The target is a thiamine diphosphokinase from a Deltaproteobacteria bacterium, an enzyme that converts thiamine to thiamine diphosphate. The site spans its N-terminal loop, the end of a helix, and several strands with their connecting loops. The binder is a helical miniprotein of 66 residues.

Target sequence: MFIPRMFLIVSGGYPPDADFLAHKARDARMIIAADRGARYCLEAGVTPHLLVGDMDSLSPHELHEISGTGIEVIRFSPEKDATDTHIALDEAIKRGANAIEIIAATGSRFDHALANVHLLYRAYLAGIPARIVDQCQEIVLLAGTESFEDREGATVSLLPLTAQVEEITLKGFSYELSGARMEIGNPYGVSNVITARKATVTIGKGILVAVLVTGEDS

Starting binder: MSELEKTFKFFKAFNGGDALFKRNEEGELSPILKELVEVYGKEEVKRSLEKAYGDYPQLKDVLKKI

All structures and binding effects here are model predictions, and experiments might show something different. Each candidate carries swaps in the binder and is compared with the parent sequence, the best design up to that point.

## Candidate 1: Asn15Leu

Taken on its own, Asn15Leu appears to strongly disfavor predicted binding. In its binder loop, Asn15 hydrogen-bonds to the backbone of target Ser147 and rests against Phe148. Leucine's side chain cannot form that bond and instead meets target Val140 and Leu212. These hydrophobic contacts apparently cannot replace a polar anchor on the strand.

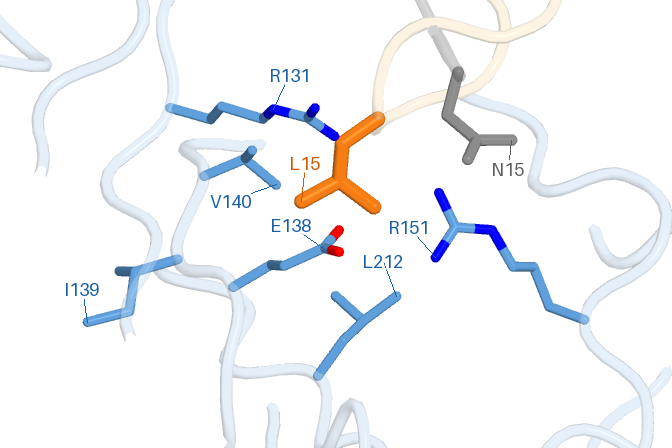
Asn15Leu near target Val140 and Leu212, with the old binder overlaid on the new pose (old side chain gray, new orange, target residues blue). In every panel, a dashed line is a polar contact in that particular model; the text follows the consensus of the predictions, so the two can differ.

## Candidate 2: Lys22His

The Lys22His change seems to help predicted binding greatly. In the loop after binder helix 2, lysine lies against target Tyr124 and Leu125. Histidine keeps both contacts and adds a hydrogen bond to Tyr124, while binder Ala19 also reaches that tyrosine. A compact polar ring probably suits this helix end better than a flexible chain. This candidate becomes the parent sequence.

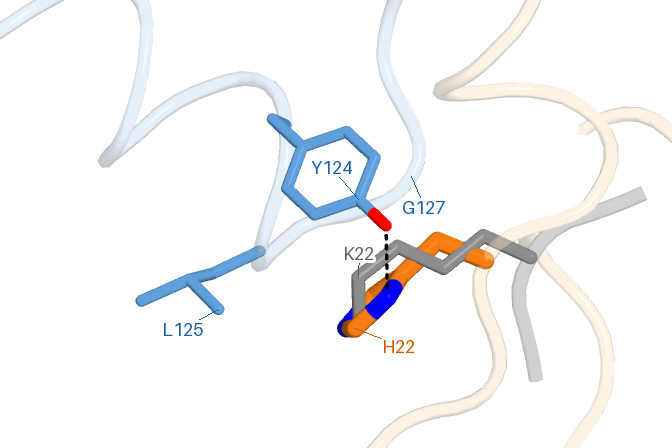
Lys22His beside target Tyr124 and Leu125.

## Candidate 3: Phe10Leu, Leu20Met, Gln58Leu

The variant with Phe10Leu, Leu20Met and Gln58Leu is predicted to bind the target far worse. Phe10, in binder helix 1, covers target Pro4 and Ala99, but leucine reaches only Pro4. Position 20 remains marginal, and position 58 loses its faint contact with target Gly144 and Thr145. Reduced hydrophobic coverage is a plausible cause, though no swap is isolated.

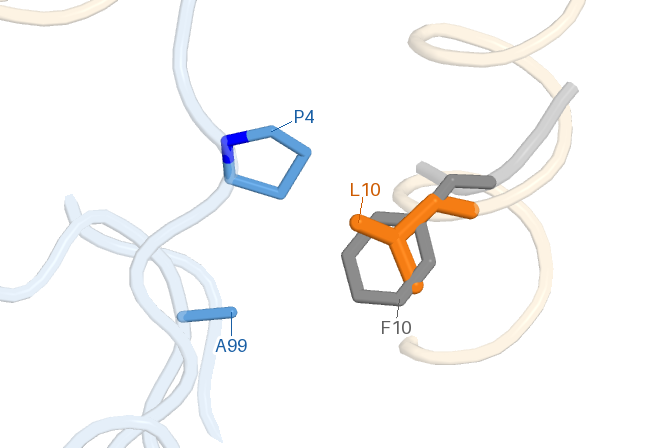
Phe10Leu with target Pro4 and Ala99.

## Candidate 4: Tyr40Ile

By itself, Tyr40Ile appears to weaken modelled binding sharply. From binder helix 3, tyrosine lies against target Phe2 and hydrogen-bonds to its backbone. Isoleucine, shorter and lacking a hydroxyl, makes no lasting contact, suggesting that this position needs reach, a polar tip or both.

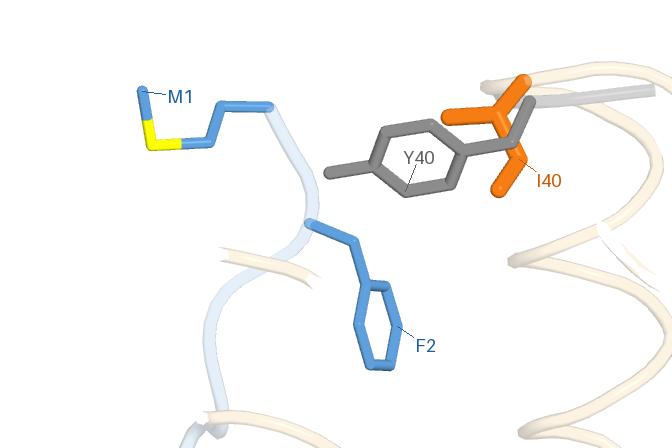
Tyr40Ile near target Met1 and Phe2.

## Candidate 5: Glu3Ser

The Glu3Ser change seems to do little to predicted binding. Glu3, early in binder helix 1, leans on target Met1, whereas serine only grazes Met1 and Phe2. This peripheral contact evidently contributes little.

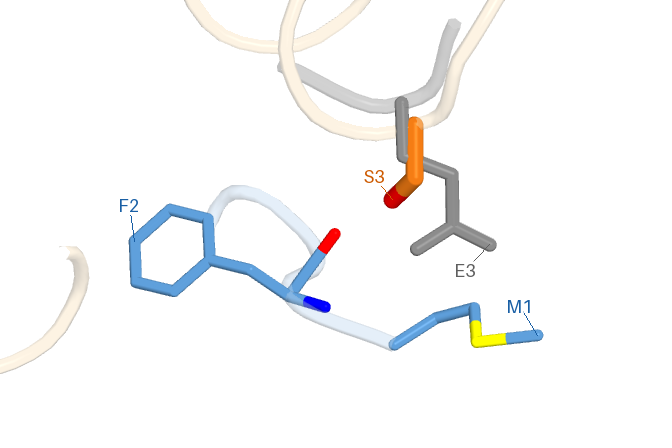
Glu3Ser beside target Met1 and Phe2.

## Candidate 6: Glu3Ile

The Glu3Ile variant is expected to bind about as well as the parent sequence. Isoleucine preserves the contact with target Met1, but its hydrophobicity brings no clear advantage. Neither swap at position 3 is kept.

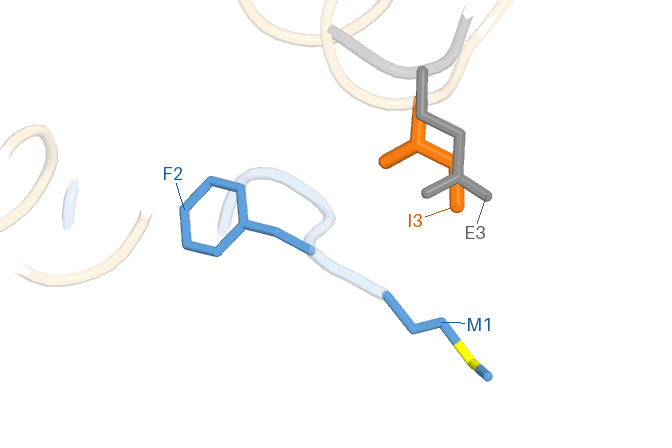
Glu3Ile beside target Met1 and Phe2.

## Candidate 7: Glu3Asn, Lys12Ile, Ile32Val

Taken together, Glu3Asn, Lys12Ile and Ile32Val appear to strongly disfavor predicted binding. The variant cannot be placed reliably, so its contacts are unknown. In the parent sequence, Lys12 sits near the like-charged target Lys198, and Ile32 of helix 3 nestles against target Asn98, Ile128 and Pro129. Valine may underfill that patch. Position 3, tolerant so far, is a less likely cause.

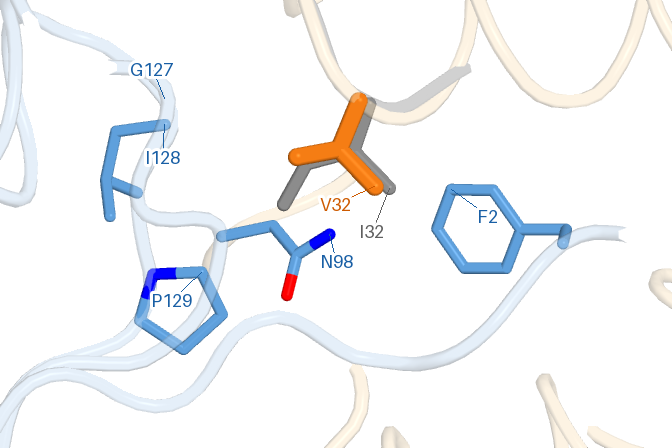
Ile32Val near target Asn98, Ile128 and Pro129, with the variant overlaid on the earlier pose.

## Candidate 8: Phe10Pro, Phe14Arg, Tyr56Phe

The combination of Phe10Pro, Phe14Arg and Tyr56Phe seems to hurt predicted binding severely, and again no dependable pose emerges. Proline could distort binder helix 1. Arginine puts a charge where Phe14 spreads over target Ala99, Glu101 and Pro129 through Arg131. Phenylalanine removes the hydroxyl with which Tyr56 can bond to target Ser147. Any of these could be responsible.

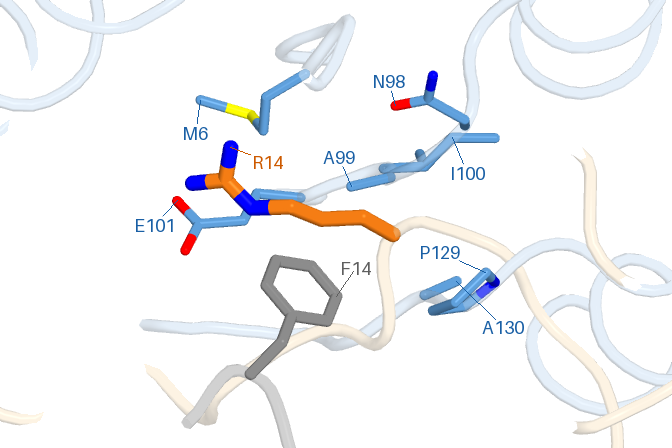
Phe14Arg near target Ala99, Glu101 and Pro129, with the variant overlaid on the earlier pose.

## Candidate 9: Phe11Tyr, Gly17Ala, Leu33Ile

The variant with Phe11Tyr, Gly17Ala and Leu33Ile is predicted to bind the target better. Phe11 touches target Asn98 and Pro129; tyrosine keeps the proline contact and hydrogen-bonds to the Asn98 backbone. Where Gly17 only brushes target Glu146, Ala17 bonds to it through the binder's backbone, perhaps because alanine steadies helix 2. Position 33 stays off the interface. The credit cannot be divided, and all three swaps enter the parent sequence.

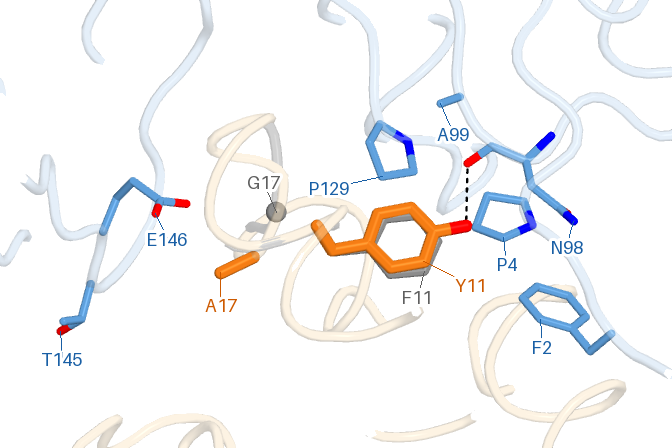
Phe11Tyr and Gly17Ala with target Asn98, Pro129 and Glu146.

## Candidate 10: Thr7Ile, Tyr11His, Pro57Val

As a group, Thr7Ile, Tyr11His and Pro57Val appear to weaken modelled binding sharply. Position 7 still meets target Phe2, but the shorter His11 loses the bond to target Asn98 and scarcely reaches Pro129. Val57, replacing a proline that rests on target Thr145, bonds to that residue through its backbone and touches Gly144 and Thr202. The loss at position 11 may outweigh these gains, although binder Asp18 and Ser30 also lose hydrogen bonds.

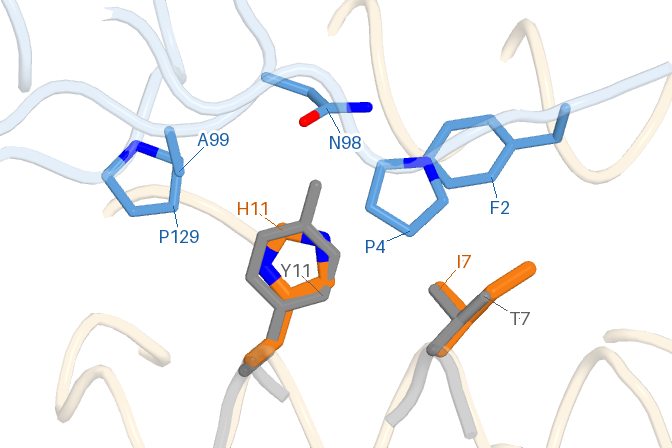
Tyr11His and Thr7Ile near target Phe2, Asn98 and Pro129.

## Candidate 11: Ala13Lys, Asp18Ala

The pairing of Ala13Lys and Asp18Ala seems to help predicted binding. Position 13 only skims target Arg131 before and after. Asp18, in binder helix 2, bonds to the backbone of target Ala143 and Gly144 but sits near the negative Glu146. Alanine gives up those bonds while staying against target Tyr124, Leu142 and Ala143. Relief from repulsion and from burying a charge may more than repay the loss. Both swaps join the parent sequence.

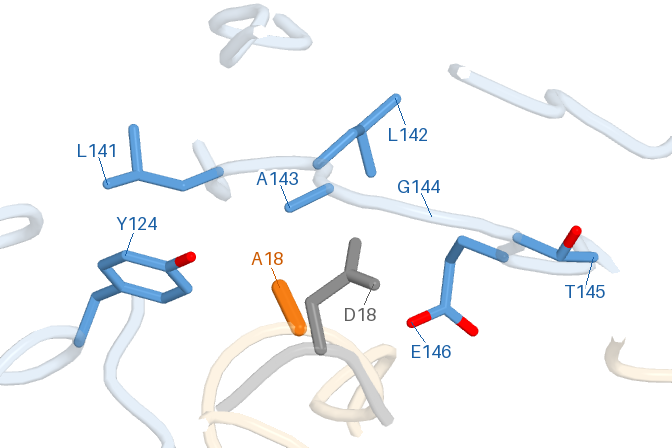
Asp18Ala among target Tyr124, Leu142, Ala143 and Glu146.

## Candidate 12: Ala19Gln, Ile32Tyr

The variant with Ala19Gln and Ile32Tyr is expected to bind the target worse. Ala19 fits against target Tyr124 and Gly127 through Pro129. Glutamine leaves Gly127, extends to Ala123 and bonds to the Leu120 backbone. Tyr32 keeps target Asn98 but gives up Ile128 and Pro129, and binder Tyr40 loses its backbone bond to target Phe2. The larger side chains may unseat the binder.

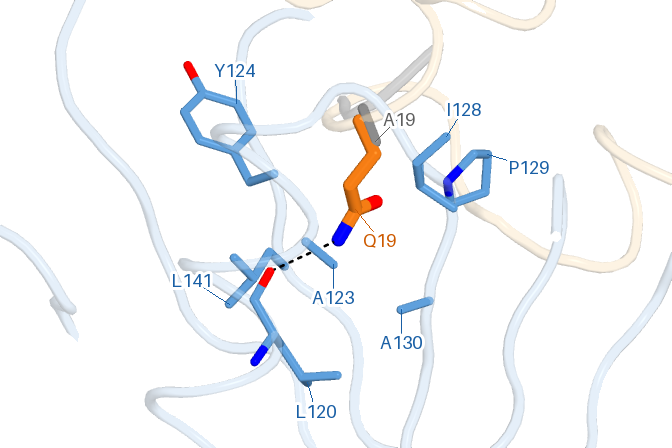
Ala19Gln near target Leu120, Ala123 and Tyr124.

## Candidate 13: Asn24Met

Taken on its own, Asn24Met appears to disfavor predicted binding. This binder loop residue goes from grazing target Leu125 to resting on Ala126. Meanwhile, binder Ser30 and Pro31 lose packing against target Gly127, and Pro31 also leaves Ile128. The new contact seems to come at the expense of nearby fit.

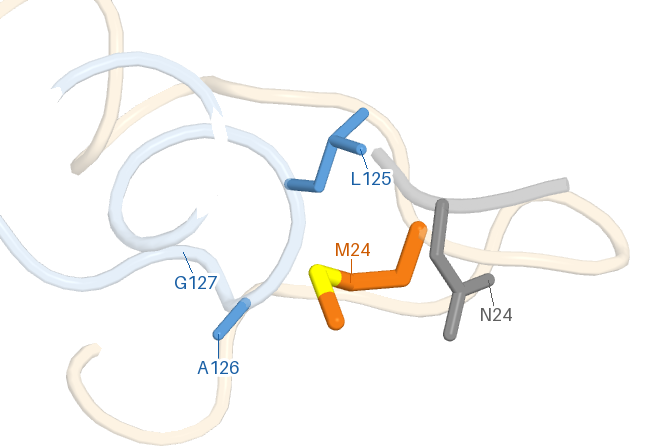
Asn24Met beside target Leu125, Ala126 and Gly127.

## Candidate 14: Lys12Asp, Ala17Glu, Leu20Ile

The set of Lys12Asp, Ala17Glu and Leu20Ile seems to hurt predicted binding greatly. Asp12 forfeits the salt bridge that Lys12 now makes with target Glu149. Glu17 trades its backbone bond to target Glu146 for one to Ser147 and pairs with Lys198, but approaches the like-charged Glu149. Binder Asp55 loses its own bridge to Lys198, and position 20 loses a slight contact. The added acids probably upset the local charge pairing.

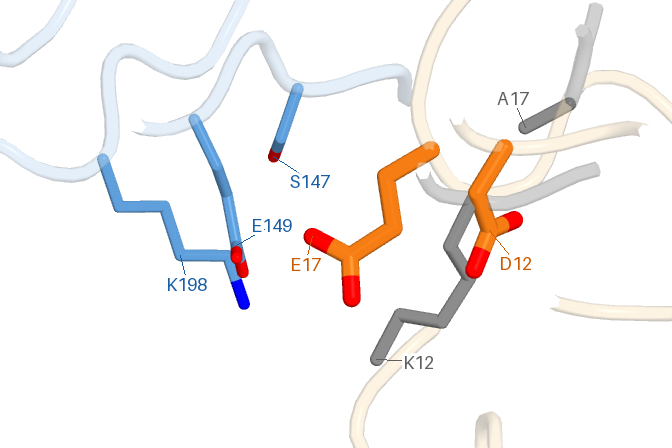
Ala17Glu and Lys12Asp near target Ser147, Glu149 and Lys198, with the old binder overlaid on the new pose.

## Candidate 15: Leu36Thr, Val39Ala

The variant with Leu36Thr and Val39Ala is predicted to bind the target about as well. In binder helix 3, threonine maintains leucine's contact with target Phe2, while alanine drops valine's glancing contact with Met1 and Phe2. This edge seems to tolerate smaller side chains, but the swaps are not kept.

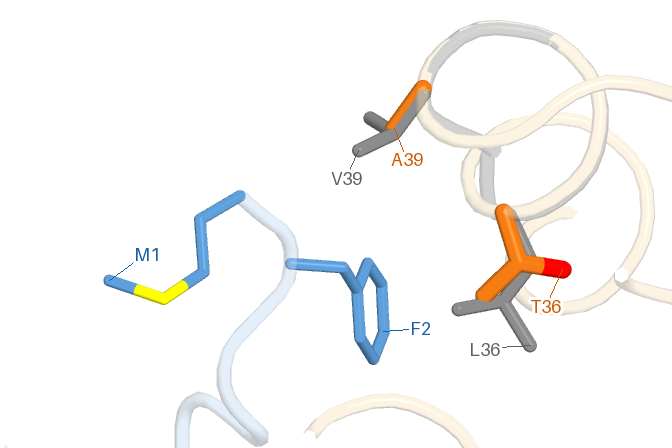
Val39Ala and Leu36Thr near target Met1 and Phe2.

## What the target wants

The best design overall is candidate 11, which carries Phe11Tyr, Ala13Lys, Gly17Ala, Asp18Ala, Lys22His and Leu33Ile. It is predicted to bind far better than the starting binder, with a confidently modelled interface.

Final binder: MSELEKTFKFYKKFNGAAALFHRNEEGELSPIIKELVEVYGKEEVKRSLEKAYGDYPQLKDVLKKI

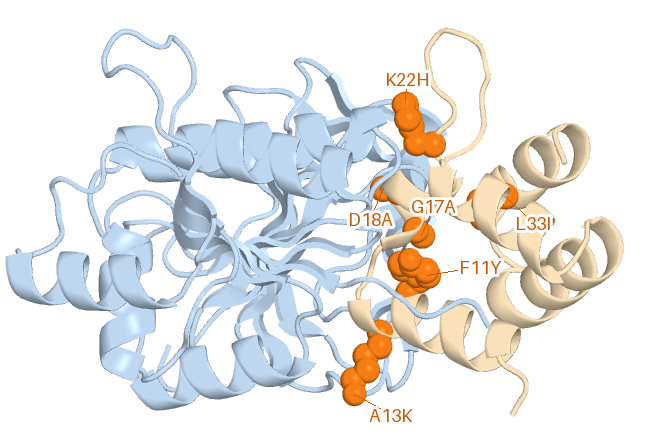
The whole final complex, with the target pale blue, the binder pale orange and side chains changed from the start as orange spheres.

Single swaps give the clearest guidance. The predictions favor binder side chains that both fit the surface and form a hydrogen bond: Asn15 at the target Ser147 backbone, His22 at target Tyr124, and Tyr40 at the target Phe2 backbone.

With less certainty, combined swaps favor aromatic Phe10, Tyr11 and Phe14 over the target surface around Pro4, Asn98, Ala99 and Pro129, with binder Ile32 alongside. They also favor small, uncharged residues at binder positions 17 to 19, and retaining binder Lys12, Asp55 and Tyr56 opposite target Glu149, Lys198 and Ser147, respectively. Binder positions 3, 36 and 39 appear tolerant.

The predictions argue against placing acids near target Glu146 and Glu149, adding bulk at binder positions 19, 24 and 32, and replacing the polar anchors with purely hydrophobic side chains.